# Fitting a helical minibinder to a Single Cache domain

How does a helical protein grip a surface made largely of loops, where greasy side chains lie among charged and polar ones? Covering nonpolar surface is generally favorable, but a polar group stripped of water needs a new partner. This site on a Single Cache domain-containing protein from Pseudomonadota poses that problem to a 91-residue minibinder.

The target sequence is: MKMIATAAALCLGLAATAAHANEPTAKDAIAMAERGATVIKTKGKAEMMRLINAKDPSFVQGSLYVDLRDVKTGIVLAHPYNPSIVGKDLTDVPDANGKKYRREIIELAAAKGKGWVDYQYKNPTTGKIEPKTTYILLVDDVVLEAGIYKK

The starting binder is: SMDPLDEYYDLMYQAMRALRRARLIRAGESSPEIPPGETIKDIKKELKRLLKQAKKTLKKLKKAGKDDDDPLVKMYQSLIKYAKDALKEIS

The two are predicted to dock like this:
């Protein structure tokens, strides 16, 4: 980028922007889920699953990623980092703090079609279980889930 | 070997399904998820195997310096409790 050509005028802004540019935001999670909705509507659920499983950069960007859940069963259909949970009914398994967040996800999706759910989950960039807030978006019979890790 | 979080979900899933099969057998219900000839004794053996593996991994986590405040330790403690409670229910 000749982008550095504006570096003198933006030195402080570039430093602050660089510090925030690598950290995903709630708007990034919504945008990623909405891209997934377009894929499902135009190319189908199977294509969305393929892209997730392949870690396509449109849907997997470090700690910001999409997984896909069946709204009726709560079963994960595709996950880029935890494929071993795919197809398993874990709906009533609590997180580390006792929260049955999977049941909350499917209830929220069925009632309102979208929203935010908070829970504890492994951050793939740190390897640690951390607080996560996840945007959920119902499309047909599946829920797109894109979350951000707090802190 | 399996990542401890992936193992947790696998063991929890197996424990939940084992308890479901035991409940169906005791209710006198048939189900395609019950292998032909499976007994409550077979399910107890499966739950004991799952419990043993969960305890082994919990021990490894604690040897690696994880304490009771660690989220994964809490999850394995919950799995161990679940398996113990299931064994108690079907005994």
């Amino acid at each position: 980028m000749k982008m550095i050509a504006t570096a003198a005028a933006l030195c402080l802004g570039l430093a602050a922007t660089a510090a925030h540019a690598n950290e995903p935001t709630a708007k990034d999670a919504i945008a990623m889920a909405e891209r997934g909705a377009t894929v499902i509507k135009t190319k189908g659920k199977a294509e969305m699953m393929r892209l997730i499983n392949a870690k396509d950069p449109s849907f997997v960007q470090g700690s910001l990623y999409v997984d896909l859940r069946d709204v009726k069963t709560g079963i994960v259909l595709a996950h880029p980092y935890n494929p071993s949970i795919v197809g398993k009914d874990l709906t009533d398994v609590p997180d580390a703090n006792g929260k049955k967040y999977r049941r909350e996800i499917i209830e929220l999706a069925a009632a309102k079609g979208k929203g935010w759910v908070d829970y504890q989950y492994k951050n793939p960039t740190t390897g640690k279980i951390e607080p996560k807030t996840t945007y959920i978006l119902l499309v047909d019979d599946v829920v797109l889930e894109a979350g951000i890790y707090k802190k | 070997s399996m990542d401890p979080l992936d193992e947790y979900y696998d063991l929890m899933y197996q424990a939940m399904r084992a308890l479901r099969r035991a409940r169906l057998i005791r209710a006198g219900e048939s189900s395609p998820e019950i292998p032909p000839g499976e007994t409550i004794k077979d399910i107890k053996k499966e739950l004991k195997r799952l419990l043993k593996q969960a305890k082994k991994t919990l021990k490894k986590l604690k040897k690696a310096g994880k304490d009771d405040d660690d989220p994964l330790v809490k999850m394995y403690q919950s799995l161990i409790k679940y398996a113990k409670d299931a064994l108690k229910e079907i005994s």

All structures and binding effects described here are computed, and none is measured in a laboratory. Each variant is made from the running best and compared with it. Target residues are always called such, and all others belong to the binder.

## Helices 1 and 3 across the site

What happens with M16->V + K74->Y, in helices 1 and 3 respectively? Predicted affinity decreases sharply. In the starting design, M16 rests on target V93, while K74 only grazes target A96 and N97. The variant cannot be placed reliably on the target, so there are no new contacts to interpret, and neither edit can be blamed alone.

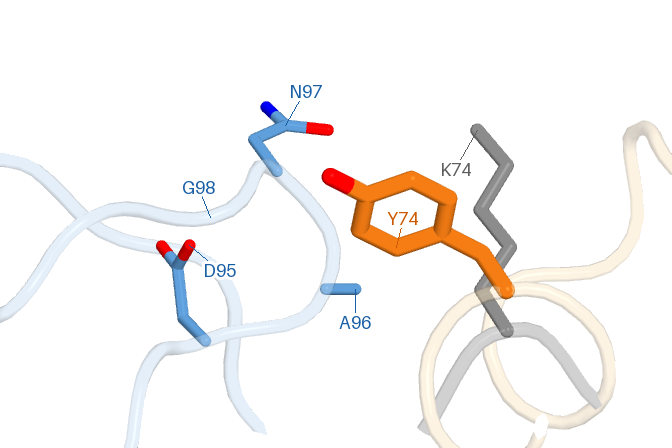
K74->Y near target D95, A96, N97 and G98, with the old side chain gray, the new one orange and target residues blue. In every panel, a dashed line is a polar contact in that particular model; the text counts only contacts that most of the models share.

How about D10->E + P32->S, in helix 1 and a loop? Predicted affinity increases, and this variant becomes the running best. E10 keeps the salt bridge that D10 makes with target K88, while position 32 has no lasting target contact before or after. Glutamate offers more reach, but the unchanged contacts do not explain the gain.

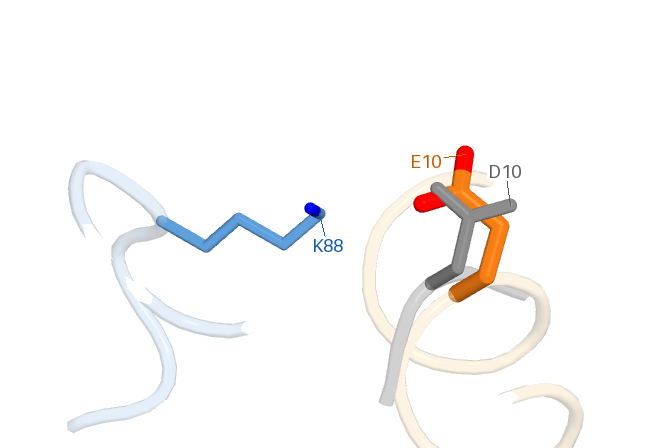
D10->E beside target K88.

What follows from L72->M + K74->Y, both in helix 3? The variant is far less likely to bind, by the model, and is dropped. M72 lies against target I129 as leucine does, Y74 settles onto target A96 and N97, and Y9 gains target V93. Added contact evidently need not help. Both variants containing Y74 fare badly, which casts suspicion on it without isolating it.

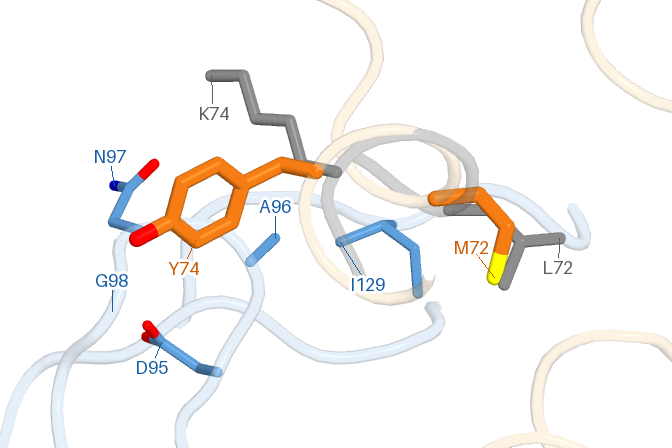
L72->M + K74->Y with target D95, A96, N97, G98 and I129.

And Y8->M + P71->M, in helices 1 and 3? A large decrease in predicted affinity leaves the running best unchanged. Y8 covers target V93, whereas M8 finds no stable partner, and Y9 loses target L90. M71 keeps proline's contact with target I129 and adds target A96. The cost may come from thinner packing along helix 1, from replacing the proline, or both.

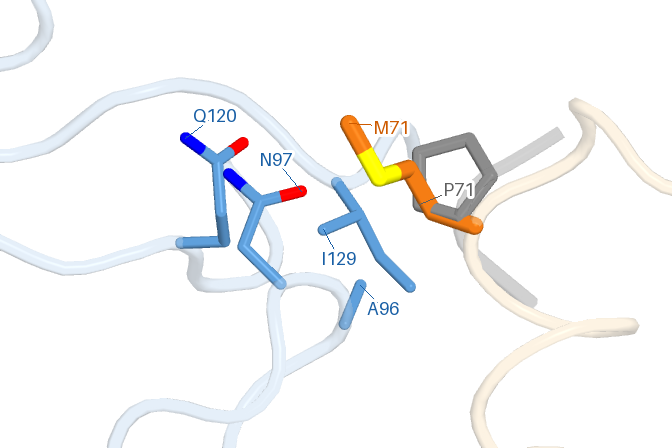
P71->M among target A96, N97, Q120 and I129.

## Charged and aromatic side chains on helices 1 and 2

What does helix 1 make of L5->E + Y13->W? The model finds this variant more likely to bind, and both edits are carried forward. L5 simply leans on target K122, while E5 also hydrogen-bonds to its backbone and reaches target I129. W13 retains tyrosine's packing with target K88 and L90 but gives up target D89.

Nearby, D6 gains a hydrogen bond to target N82, Y8 gains one to the backbone of target P94, and Y9 trades target L90 for V93. An acid near a lysine and a broad ring over nonpolar carbons both make chemical sense, though their contributions cannot be separated here.

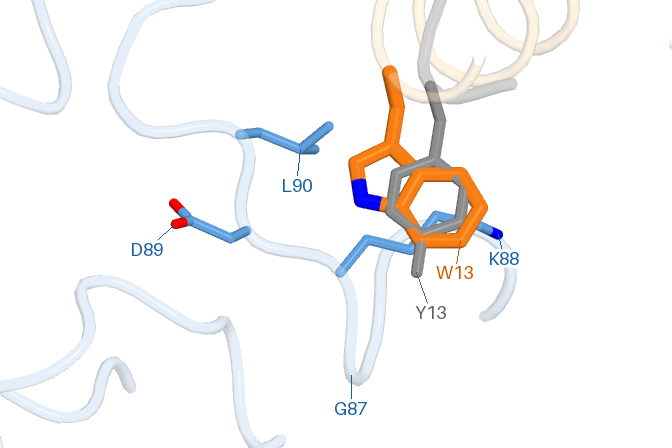
Y13->W beside target G87, K88, D89 and L90.

Where does E5->K + E10->R, on the same helix, lead? Predicted affinity decreases steeply, and the edits are discarded. The original acids engage target K122 and K88, but the variant yields no trustworthy bound structure. Repulsion between the new positive charges and those lysines is a reasonable inference.

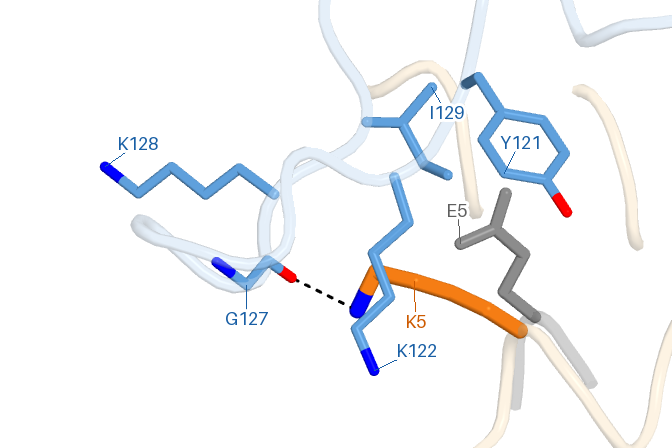
E5->K near target Y121, K122, G127, K128 and I129.

What about M16->R, farther along helix 1? It makes the binder less likely to bind, by the model, so methionine stays. In the running best, M16 lies against target D92 and V93. Arginine keeps the valine contact and hydrogen-bonds to the backbone of target D92. That bond may not repay the cost of drawing a charge out of water beside a nonpolar patch.

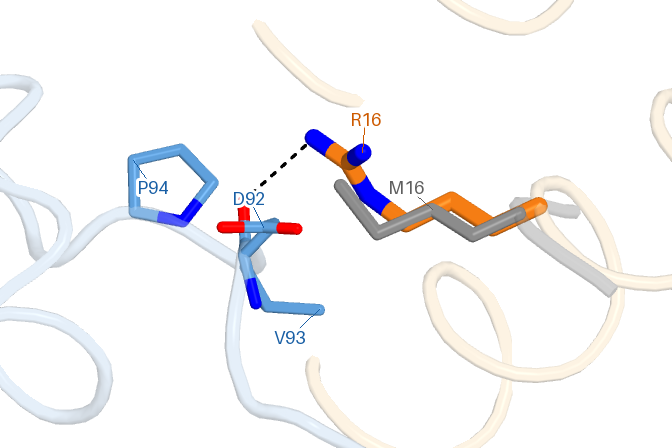
M16->R with target D92, V93 and P94.

Does R49->K, in helix 2, make a difference? Predicted affinity is essentially unchanged, and the running best keeps R49. Neither side chain holds a contact with the target, and the charge is conserved, which fits the outcome.

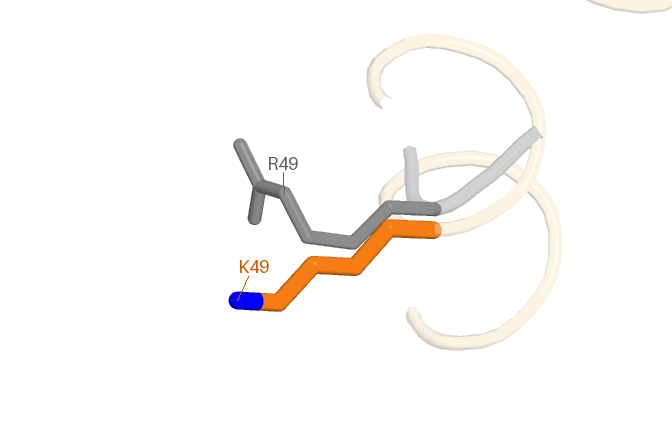
R49->K, with no target residue near enough to be drawn.

## The polar contacts and their nonpolar neighbors

How does D6->Q + P71->M, in helices 1 and 3, fare? By the model it is much less likely to bind, and it is set aside. D6 hydrogen-bonds to target N82 and forms a salt bridge with target K122, whereas Q6 merely brushes target Y81, N82 and S84. M71 adds target A96 and Q120 to its contact with target I129, but E5 loses that isoleucine and K74 loses a hydrogen bond it now has to target N97. Either edit could be responsible.

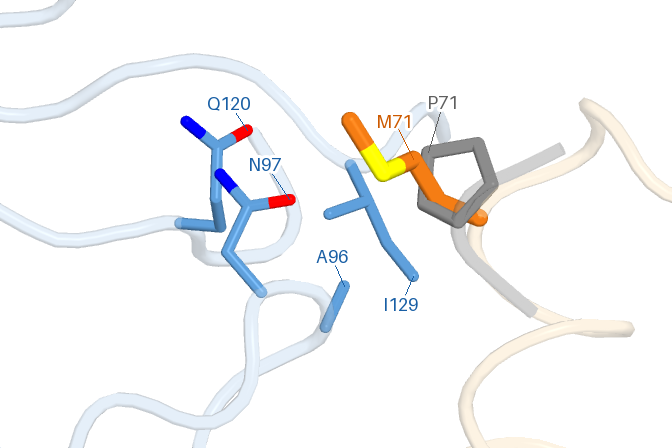
P71->M beside target A96, N97, Q120 and I129.

What comes of W13->E in helix 1? Predicted affinity decreases, so tryptophan remains. Its ring spans target K88 and L90, while glutamate touches only the leucine and makes no salt bridge to the lysine. Y9 shifts from target V93 to L90, E10 gains packing against target K88, and E5 loses its bond to the backbone of target K122. Broad packing seems more useful at position 13 than a complementary charge.

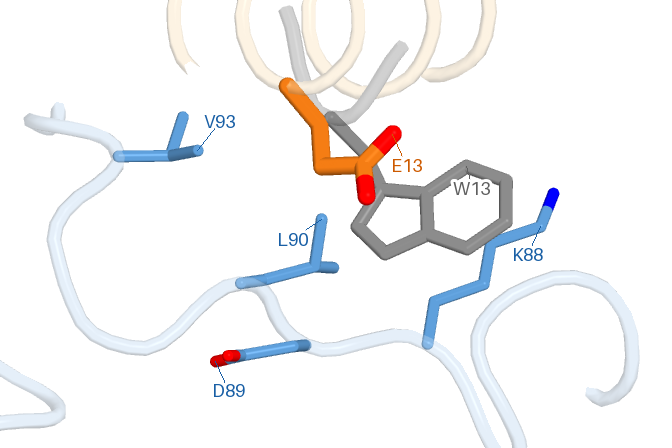
W13->E with target K88, D89, L90 and V93.

And K74->I in helix 3? This edit brings a large decrease in predicted affinity and is not kept. Lysine donates a hydrogen bond to target N97, which isoleucine exchanges for packing against target A96. Taken with the tyrosine variants, this suggests that a slender, flexible chain with a charged tip suits the position better than a branched or aromatic one.

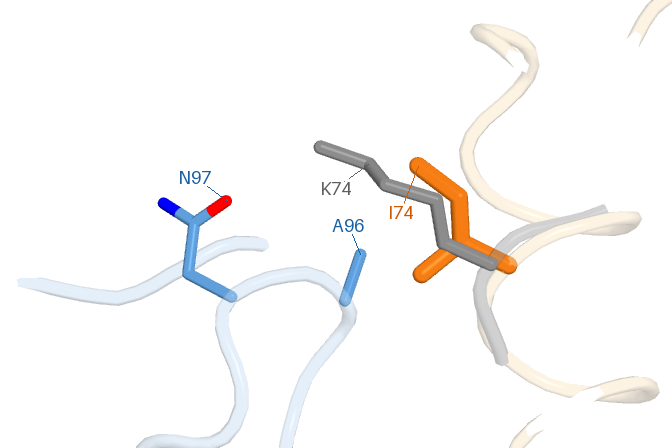
K74->I next to target A96 and N97.

What does P71->W do in the same helix? The binder becomes far less likely to bind, by the model, and proline stays. Tryptophan extends proline's contact with target I129 to target A96 and Q120. Meanwhile, E5 loses target I129 and its backbone bond to target K122, D6 moves from target N82 to S84, and Y9 gains target L90. As with methionine, a larger residue here accompanies losses elsewhere. Perhaps bulk shifts the binder's seating, or proline helps shape helix 3.

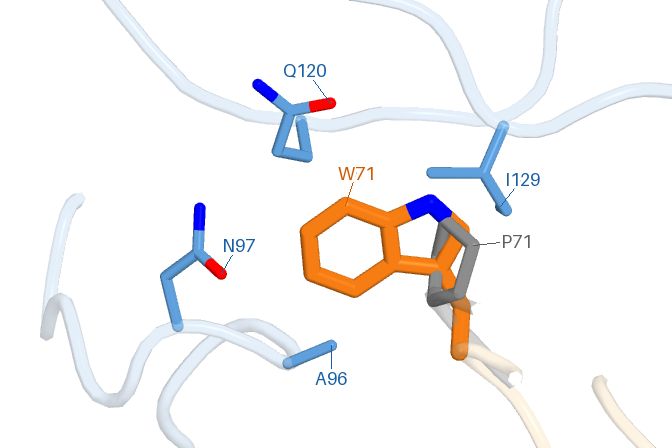
P71->W among target A96, N97, Q120 and I129.

## Around target V93, P94 and S84

What is the effect of E10->D + M12->W in helix 1? Predicted affinity increases, giving a new running best. D10 preserves the salt bridge to target K88, and W12 covers target V93 and P94 where methionine meets only the valine. Y9 gains target L90 and loses target Y121, while the hydrogen bonds from E5 to target K122 and from D6 to target N82 disappear. Aromatic rings often sit well against proline, making W12 a plausible contributor, though it is not tested alone.

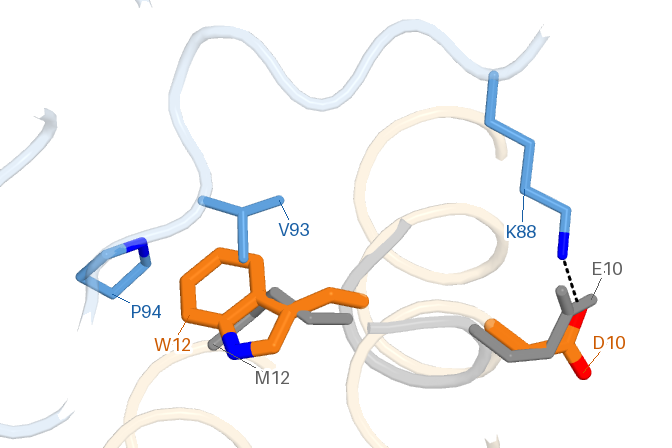
E10->D + M12->W with target K88, V93 and P94.

How about W12->M + M75->G, in helices 1 and 3? The model makes this variant much less likely to bind, and neither edit survives. Position 12 loses target P94. M75 rests on target A96 and I129, but glycine scarcely reaches the alanine. D3, E5 and D6 gain contacts, yet Y8 loses target V93 and Y9 loses target I85 and L90. Reduced nonpolar packing is a likely cause, and glycine may also loosen the helix.

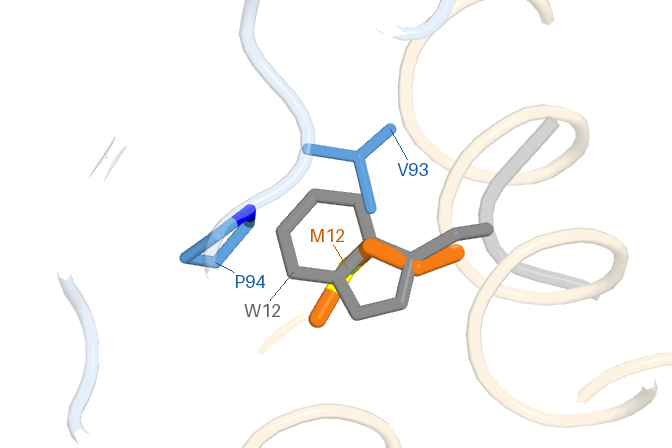
W12->M beside target V93 and P94.

What happens with D6->P, near the start of helix 1? Predicted affinity increases, and the edit is kept. D6 here hydrogen-bonds to target S84, which proline only skims. D3 also loses a salt bridge to target K122, and E5 loses target I129, so the contacts do not explain the gain. Proline is often tolerated in a helix's first turn and might stiffen this one, but that is conjecture.

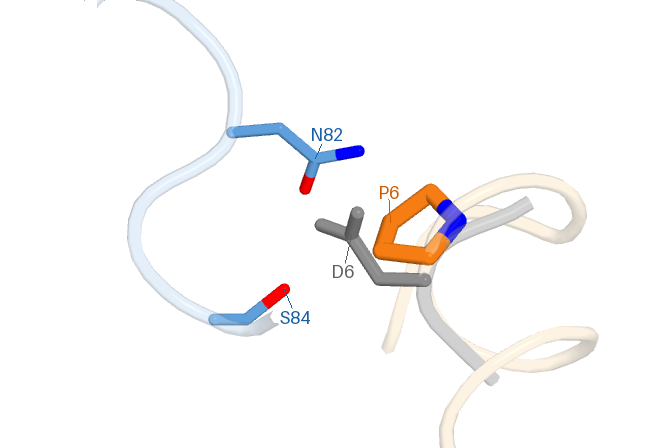
D6->P near target N82 and S84.

## The interface as a whole

This last variant is the overall best, with predicted affinity far above the start and a confidently modelled interface. It carries L5->E + D6->P + M12->W + Y13->W + P32->S, with position 10 back at aspartate.

Its sequence is: SMDPEPEYYDLWWQAMRALRRARLIRAGESSSEIPPGETIKDIKKELKRLLKQAKKTLKKLKKAGKDDDDPLVKMYQSLIKYAKDALKEIS

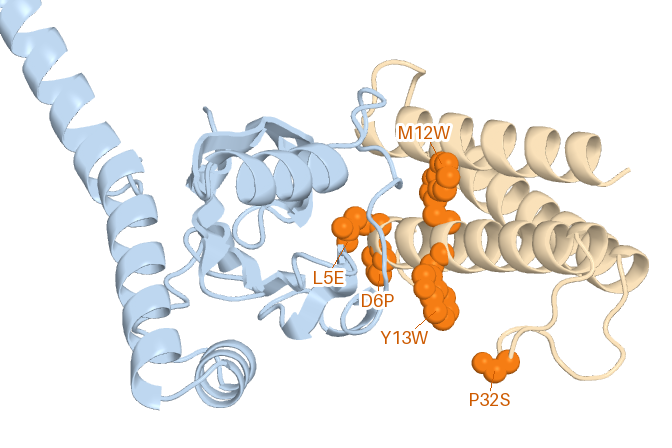
The final complex, with the target pale blue, the binder pale orange and side chains that differ from the start as orange spheres.

So what does this target want? The predictions favor an aromatic face on helix 1. Y8, Y9 and W12, joined by M16, surround target V93, with Y8 hydrogen-bonding to the backbone of target P94 and Y9 also reaching target I85, L90 and Y121. W13 covers target K88 and L90. Acids suit the flanking lysines, with E5 by target K122 and either aspartate or glutamate at position 10 by target K88. Proline is preferred to aspartate at position 6.

On helix 3, the predictions favor compact P71 and nonpolar L72 and M75 around target I129, with K74 bonding to target N97. They disfavor bulk at position 71, isoleucine or tyrosine at 74, glutamate at 13 and arginine at 16, as well as making positions 5 and 10 both positive or shrinking 12 and 75 together.